The target is the T6SS transcription factor RovC-like DNA binding domain-containing protein.

Target sequence: MKPKVQDEVPWSDRVTAYDNEHFTVYMRLLDASADDASEDEMAQLVLGIDPVREPERARMAVRSHLGRANWMVTTGYKELFAR

Starting nanobody sequence: QVQLVESGGGLVQPGGSLRLSCAASGFDPEKYALIIEGWFRQAPGQGLEAVAAIFIIPGSTYYADSVKGRFTISRDNSKNTLYLQMNSLRAEDTAVYYCAAVLEDKDVPGVLSKYWGQGTLVTVSS

Structure prediction before any mutation:
């Protein structure tokens, strides 16, 4: 069962409940980006947003989630291991 | 019960190499997904430092600046074992090295469980 995707990730300096629920989404976006997938492909295949019907939503959601995914793998993941 | 068991620590001279292993066991892979694994270290009198991490999907790796180019994190999925290849070791790499993992319940997204090994000592000294 896939978690629901907001149009923009709730941004925070800390890991959020949204992040915990969307960790797989972030990883799939990073994987797709490394494979040179387009924003439209990422929107459709990873986020489940039809880029033809909702082009502005698709672009905003992909960019927002990909930005958060990059923060997670460089910075945020350390909070998951806090002792 | 989930267990992470480190091995491969020891005494080595500066410039030498060691390979650490971390074997993970005790979870049902049909029920739990391993999503992140990492190596952390703690030198005497210091706080815990993140050394390297691997994100199982897509396989991305990340390193602390102090170890980039010298350490390599990798994983053998068939053995469920994480490795840290440490080359060009320096005295400041002396620490207890811990592996850590985050598992996600495949049926309940957002429920994450964190596990730590007991550590393996690496001493770099002349």
């Amino acid at each position: 069962m896939k978690p629901k995707v907001q149009d923009e990730v709730p941004w925070s300096d800390r890991v959020t409940a949204y992040d915990n629920e969307h960790f797989t989404v972030y990883m799939r976006l990073l994987d797709a980006s490394a494979d040179d997938a387009s924003e439209d492909e990422m929107a459709q295949l990873v986020l489940g947003i039809d880029p033809v019907r909702e082009p502005e939503r698709a672009r905003m959601a992909v960019r927002s989630h990909l930005g958060r995914a990059n923060w997670m793998v460089t910075t945020g993941y350390k909070e998951l291991f806090a002792r | 019960q989930v267990q992470l068991v480190e091995s491969g620590g020891g005494l080595v001279q500066p410039g030498g190499s060691l390979r650490l292993s971390c074997a993970a066991s005790g979870f049902d892979p049909e029920k739990y997904a391993l999503i992140i694994e990492g190596w952390f270290r703690q030198a005497p009198g210091q706080g815990l430092e993140a050394v390297a991490a691997i994100f199982i999907i897509p396989g991305s790796t990340y390193y602390a600046d102090s170890v980039k180019g010298r350490f390599t994190i990798s994983r053998d999925n068939s053995k469920n074992t994480l490795y840290l290849q440490m080359n060009s070791l320096r005295a400041e790499d002396t620490a207890v090295y811990y592996c850590a993992a985050v598992l996600e319940d495949k049926d309940v997204p957002g429920v994450l469980s964190k596990y730590w090994g007991q550590g393996t000592l690496v001493t770099v000294s002349s």

All structures and outcomes described here are computed predictions, and none has been tested by experiment.

The first mutant carries Gly110Ala in CDR3 of the nanobody, with residues numbered sequentially along each chain. The starting design cannot be placed reliably on the target, so Gly110 has no assignable contacts. Under Gly110Ala, predicted binding is essentially unaffected. Alanine adds a methyl group and restricts the backbone, but the placement stays uncertain, and the starting design remains the running best.

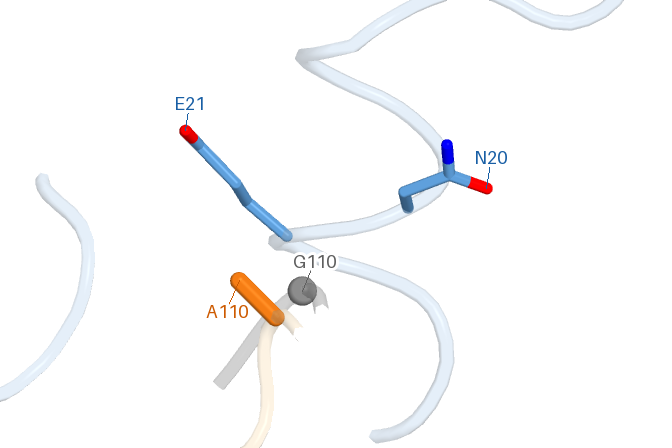
Gly110Ala is shown near target Asn20 and Glu21, with the old side chain in gray, the new one in orange and target residues in blue. In every panel, a dashed line is a polar contact in that particular model; the text goes by what most predictions agree on, which may be fewer bonds.

The next mutant makes the replacement Ile57Ser in CDR2, where the partners of the isoleucine are likewise unknown. Introducing it is expected to leave binding much as it is. Trading a branched hydrocarbon for a small hydroxyl side chain yields no dependable complex, and the serine is not kept.

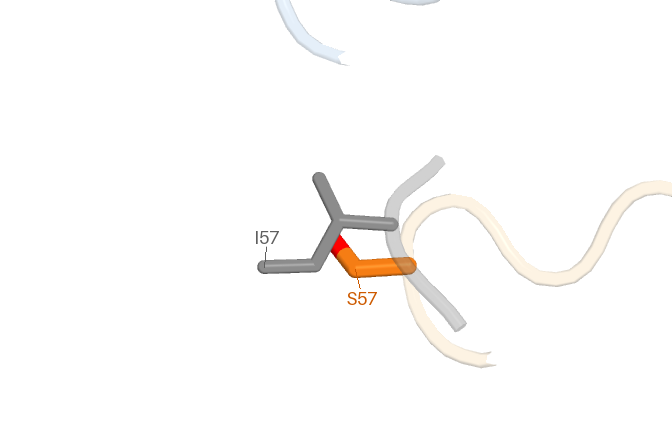
Ile57Ser is shown in close-up, with no target residue near enough to be drawn.

Phe55Glu, also in CDR2, exchanges an aromatic ring with no established contacts for a carboxylate. Per the model, it probably lowers affinity for the target. Neither version docks convincingly, so contacts cannot explain the loss, although a preference for a nonpolar side chain would be consistent with it. The binder retains Phe55.

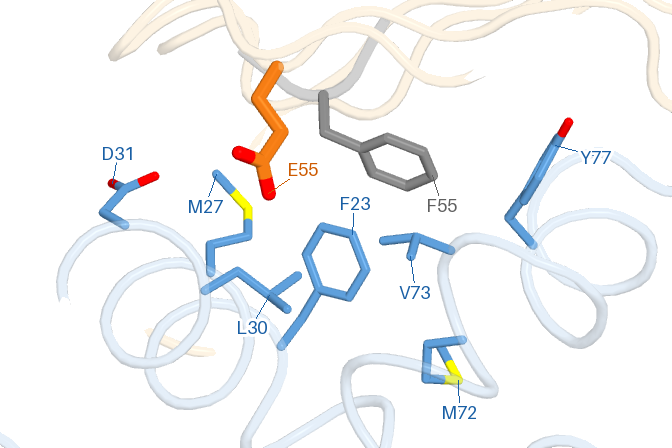
Phe55Glu is shown among target residues that include Phe23, Met27, Val73 and Tyr77.

Val102Trp puts a large indole in place of a small CDR3 side chain whose contacts are unresolved. Under this replacement, computed binding is about the same. The added bulk does not settle the nanobody into a defined position, and the valine stays.

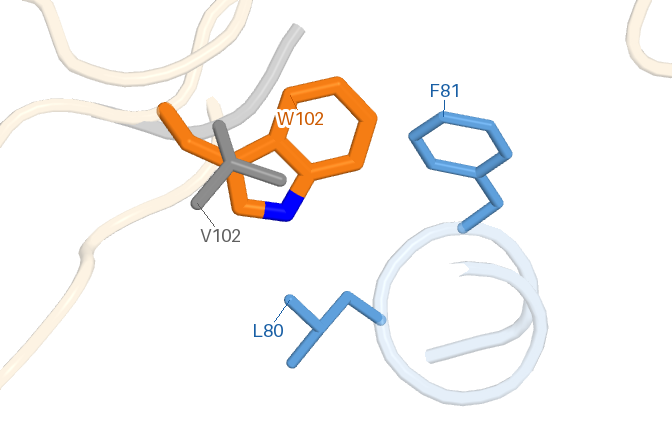
Val102Trp is shown beside target Leu80 and Phe81.

The adjacent binder residue, also without known partners, is shortened by Leu103Val. Introducing the valine is predicted to make little difference to binding. Both side chains are aliphatic, and the complex remains too uncertain for a closer interpretation. The running best is unchanged.

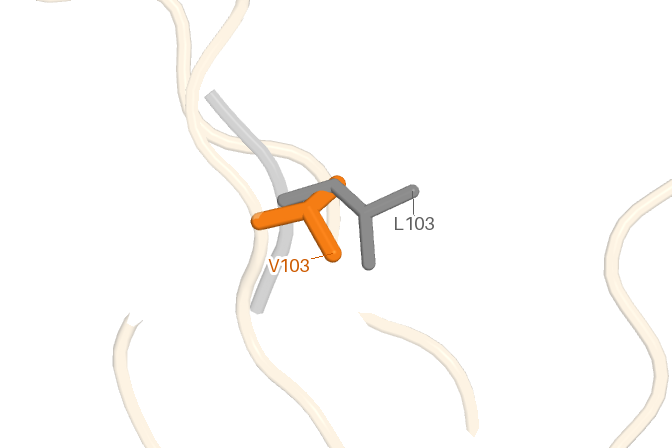
Leu103Val is shown without target residues, as none lies close enough to be drawn.

Tyr62Phe removes the hydroxyl from a CDR2 ring for which no contacts can be assigned in the starting design. According to the model, this probably does not alter affinity. The mutant also lacks a trustworthy placement, so it says little about what the hydroxyl might do in a formed interface, and it is set aside.

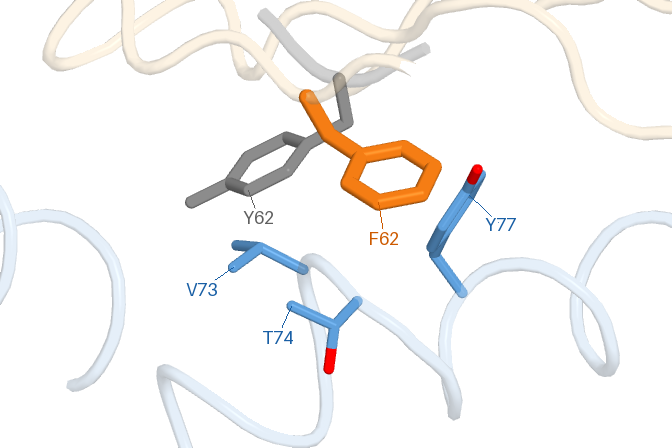
Tyr62Phe is shown with target Val73, Thr74 and Tyr77.

Lys114Asp turns a long, positively charged CDR3 side chain, again without defined contacts, into a short, negatively charged one. Under Lys114Asp, predicted binding is far better. The nanobody now takes up a well-defined position, in which its Asp114 rests against target Phe81 and Ala82 and forms a hydrogen bond to the backbone of Ala82. This stretch of the target ends in Arg83, so the lysine may be disfavored by its charge, its length or both. The mutant becomes the running best.

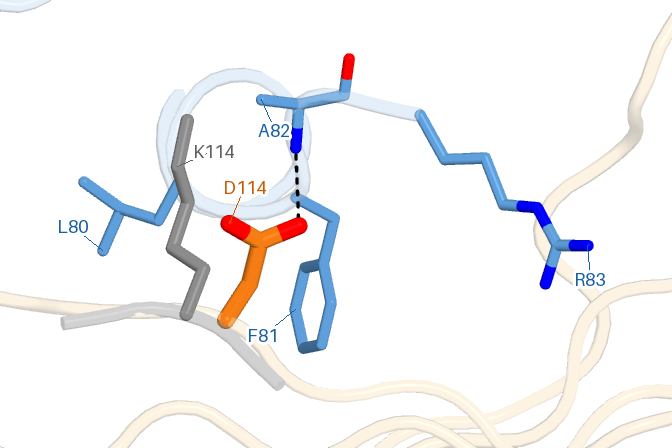
Lys114Asp is shown alongside target Leu80, Phe81, Ala82 and Arg83.

On this background, Leu112Phe enlarges a CDR3 residue that lies against target Asn20 and Leu80. Introducing the phenylalanine is expected to raise binding. The ring keeps both partners and also reaches target Phe23, while binder Ile57 gains a contact with target Asp31. A likely reason for the gain is that the broader, flatter side chain covers more of the nonpolar surface formed by target Phe23 and Leu80. Leu112Phe is carried forward with Lys114Asp.

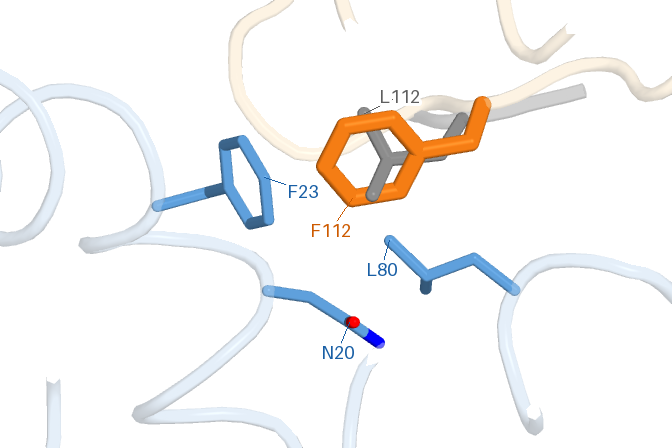
Leu112Phe is shown with target Asn20, Phe23 and Leu80.

Asp114Ser removes the charge from the binder residue that touches target Phe81 and Ala82 and bonds to the backbone of the latter. Per the model, it probably leaves affinity about where it is. Ser114 still lies against target Phe81 and forms hydrogen bonds to the backbone of Phe81 and Arg83, including a main-chain pairing with Arg83. Binder Trp116 gains a bond to the backbone of target Phe81, but it and binder Tyr98 lose contact with target Arg83, and binder Tyr62 loses its bond to target Lys78.

Since a neutral residue serves about as well, the benefit of Lys114Asp probably comes from exchanging lysine for a short polar side chain, with no particular need for a negative charge. The running best keeps Asp114.

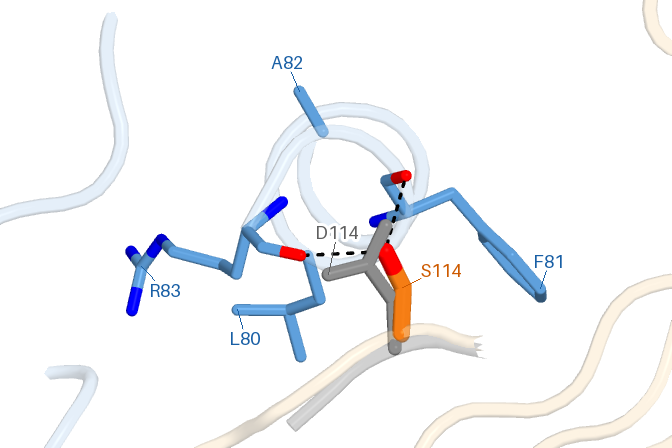
Asp114Ser is shown next to the target segment from Leu80 to Arg83.

The following mutant combines Phe55Leu in CDR2 with Glu104Met in CDR3. Binder Phe55 sits against target Phe23, Met27, Val73 and Tyr77, whereas binder Glu104 only grazes target Thr24. Under the pair, modelled binding is far worse. Leu55 retains only target Phe23, Met104 is as peripheral as the glutamate, and binder Ile35 picks up target Met27. The lost packing points to position 55, where leucine seems unable to span the surface that the ring covers, although the two replacements are not tested separately. Neither is kept.

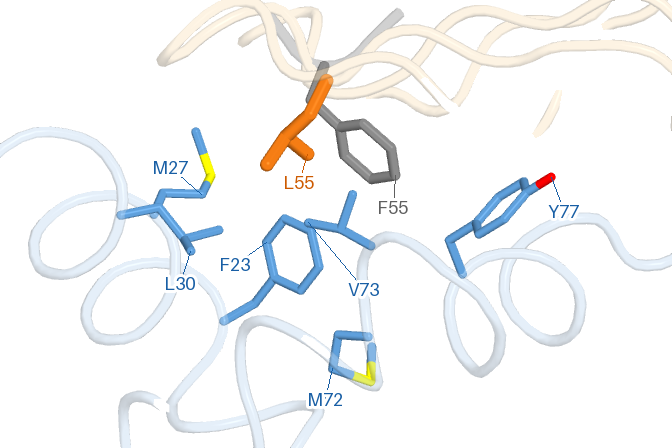
Phe55Leu is shown among target residues that include Phe23, Met27, Val73 and Tyr77.

Ala53His places an imidazole at a CDR2 position where a methyl group touches target Tyr77. Introducing it is predicted to leave binding intact. His53 preserves that contact and adds hydrogen bonds to target Tyr77 and the backbone of target Val73. Binder Tyr62, however, loses its interactions with target Tyr77 and Lys78 and meets Val73 instead. These gains and losses may cancel, and new hydrogen bonds must also repay the cost of taking polar groups out of water. The histidine is not adopted.

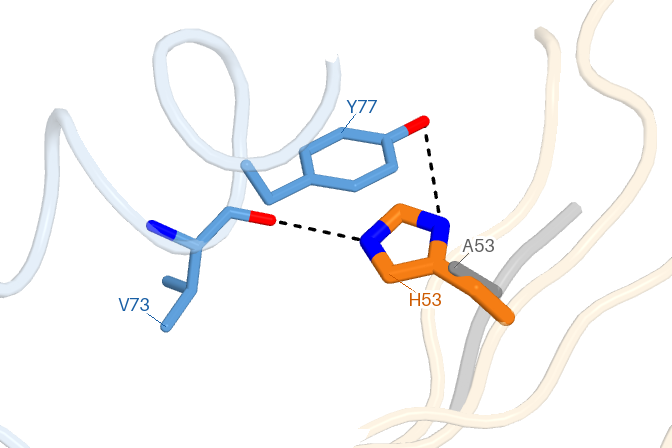
Ala53His is shown with target Val73 and Tyr77.

Val102Met lengthens a CDR3 side chain that now rests on target Leu80 and Phe81. By the model's estimate, it probably does not change affinity. Methionine touches the same residues, suggesting that valine already supplies the nonpolar contact needed here. Binder Asp114 loses its packing and hydrogen bond with target Ala82, and binder Tyr98 parts from target Arg83, with no evident net cost. Val102 remains in the running best.

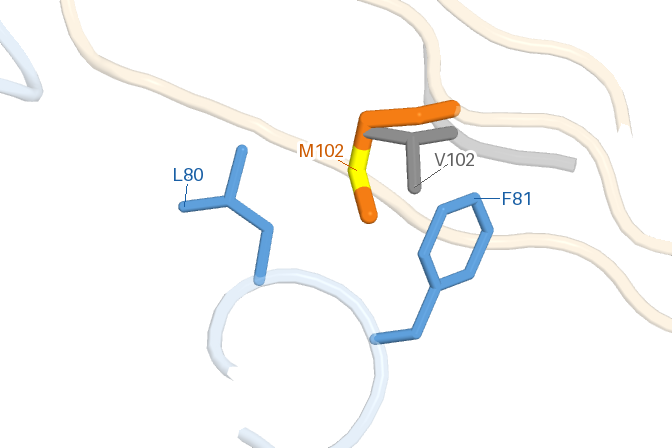
Val102Met is shown beside target Leu80 and Phe81.

Ile36Lys introduces a charge in CDR1, where the isoleucine contacts the rings of target Phe23, Tyr77 and Phe81. Under Ile36Lys, predicted binding is far worse. The nanobody can no longer be positioned reliably, so the lysine has no assignable contacts. The probable cause is the cost of burying an ammonium group in a largely nonpolar cluster with no acidic partner. The binder keeps Ile36.

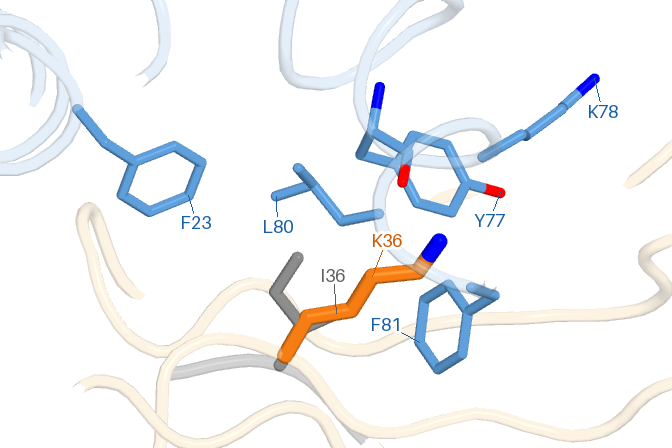
Ile36Lys is overlaid on the pose of the running best, with target Phe23, Tyr77, Lys78, Leu80 and Phe81.

Another mutant pairs Ile35Leu in CDR1 with Ala53Val in CDR2, at positions that touch target Phe23 and Tyr77, respectively. Introducing both is expected to raise binding. Each new residue keeps the partner of the old one, while binder Ile57 loses target Asp31 and binder Tyr62 loses its packing and hydrogen bond with target Lys78. These contacts do not account for the gain. A closer fit against the two target rings is plausible, but neither replacement can be credited alone. Both enter the running best.

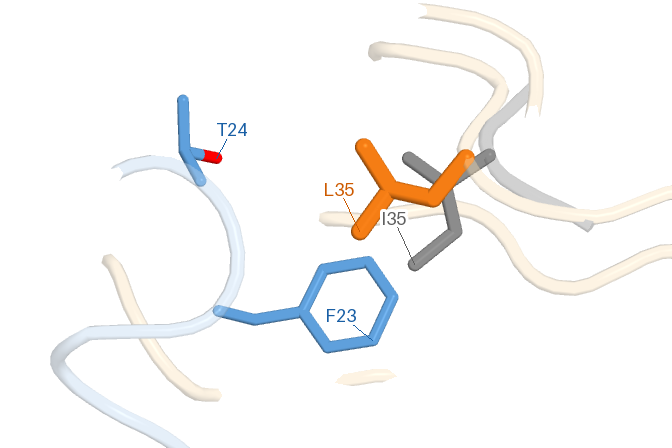
Ile35Leu is shown near target Phe23 and Thr24.

Val53Ala and Ile57Thr then restore the alanine facing target Tyr77 and make a polar residue of the isoleucine that lies on target Met27. Per the model, the combination probably lowers affinity. Ala53 still meets target Tyr77, but Thr57 only brushes Met27, and new contacts appear between binder Ala50 and target Lys78 and between binder Tyr98 and target Arg83. Both replacements remove nonpolar surface, so either or both could be responsible. Val53 and Ile57 are retained.

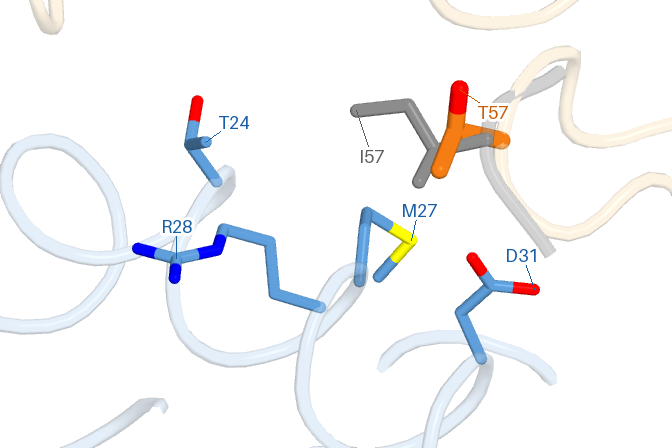
Ile57Thr is shown with target Thr24, Met27, Arg28 and Asp31.

Phe55Asn substitutes a small amide for the ring that, in the running best, contacts target Met27, Val73 and Tyr77. Under Phe55Asn, computed binding is far worse, and the complex loses its defined arrangement. This single replacement isolates position 55 and agrees with the glutamate and leucine mutants. Together they suggest that the site needs a large aromatic surface, for which hydrophobicity alone may not substitute. The asparagine is not carried forward.

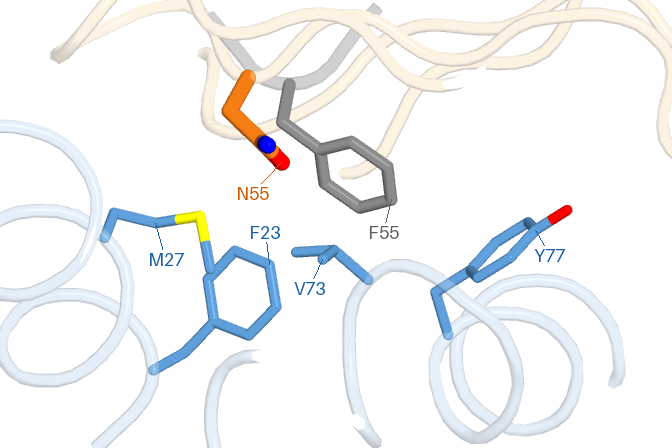
Phe55Asn is shown with target Phe23, Met27, Val73 and Tyr77.

The best design overall carries Ile35Leu, Ala53Val, Leu112Phe and Lys114Asp. It has a confidently modelled interface and is predicted to bind far better than the starting nanobody.

Final sequence: QVQLVESGGGLVQPGGSLRLSCAASGFDPEKYALLIEGWFRQAPGQGLEAVAVIFIIPGSTYYADSVKGRFTISRDNSKNTLYLQMNSLRAEDTAVYYCAAVLEDKDVPGVFSDYWGQGTLVTVSS

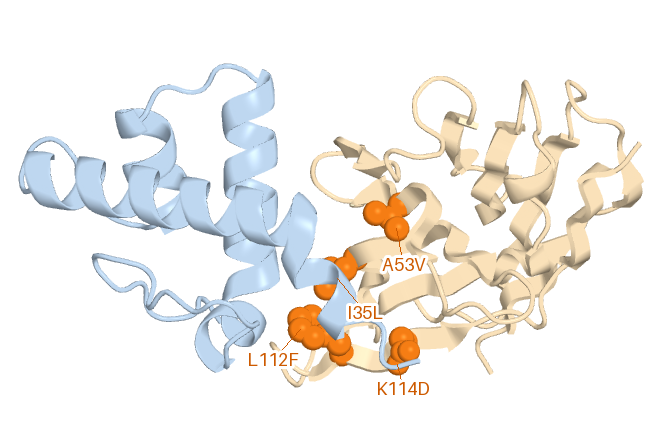
The final complex is shown with the target in pale blue, the binder in pale orange and the side chains that differ from the start as orange spheres.

The predictions favor a binder that covers the largely nonpolar surface formed by target Phe23, Met27, Val73, Tyr77 and Leu80 on the helices and Phe81 in the adjoining loop. On the binder, the clearest preferences are for an aromatic ring at position 55, a hydrophobic residue such as isoleucine at 36, and phenylalanine over leucine at 112. At position 114 they favor a short polar side chain, aspartate or serine, that can bond to the backbone at the end of the target chain.

Aliphatic binder residues surround this core. Leu35 and Val53 are favored as a pair, Ile57 and Pro58 cover target Met27, and position 102 accepts valine or methionine. Binder Tyr62 lies against target Tyr77, while binder Ala100 and the framework residues Phe40 and Trp116 gather around target Phe81.

The predictions disfavor lysine at binder positions 36 and 114, smaller or polar residues at 55, and the joint loss of nonpolar bulk at 53 and 57. Extra hydrogen bonds bring no predicted advantage where they displace existing contacts, so close nonpolar packing appears the better guide for this target.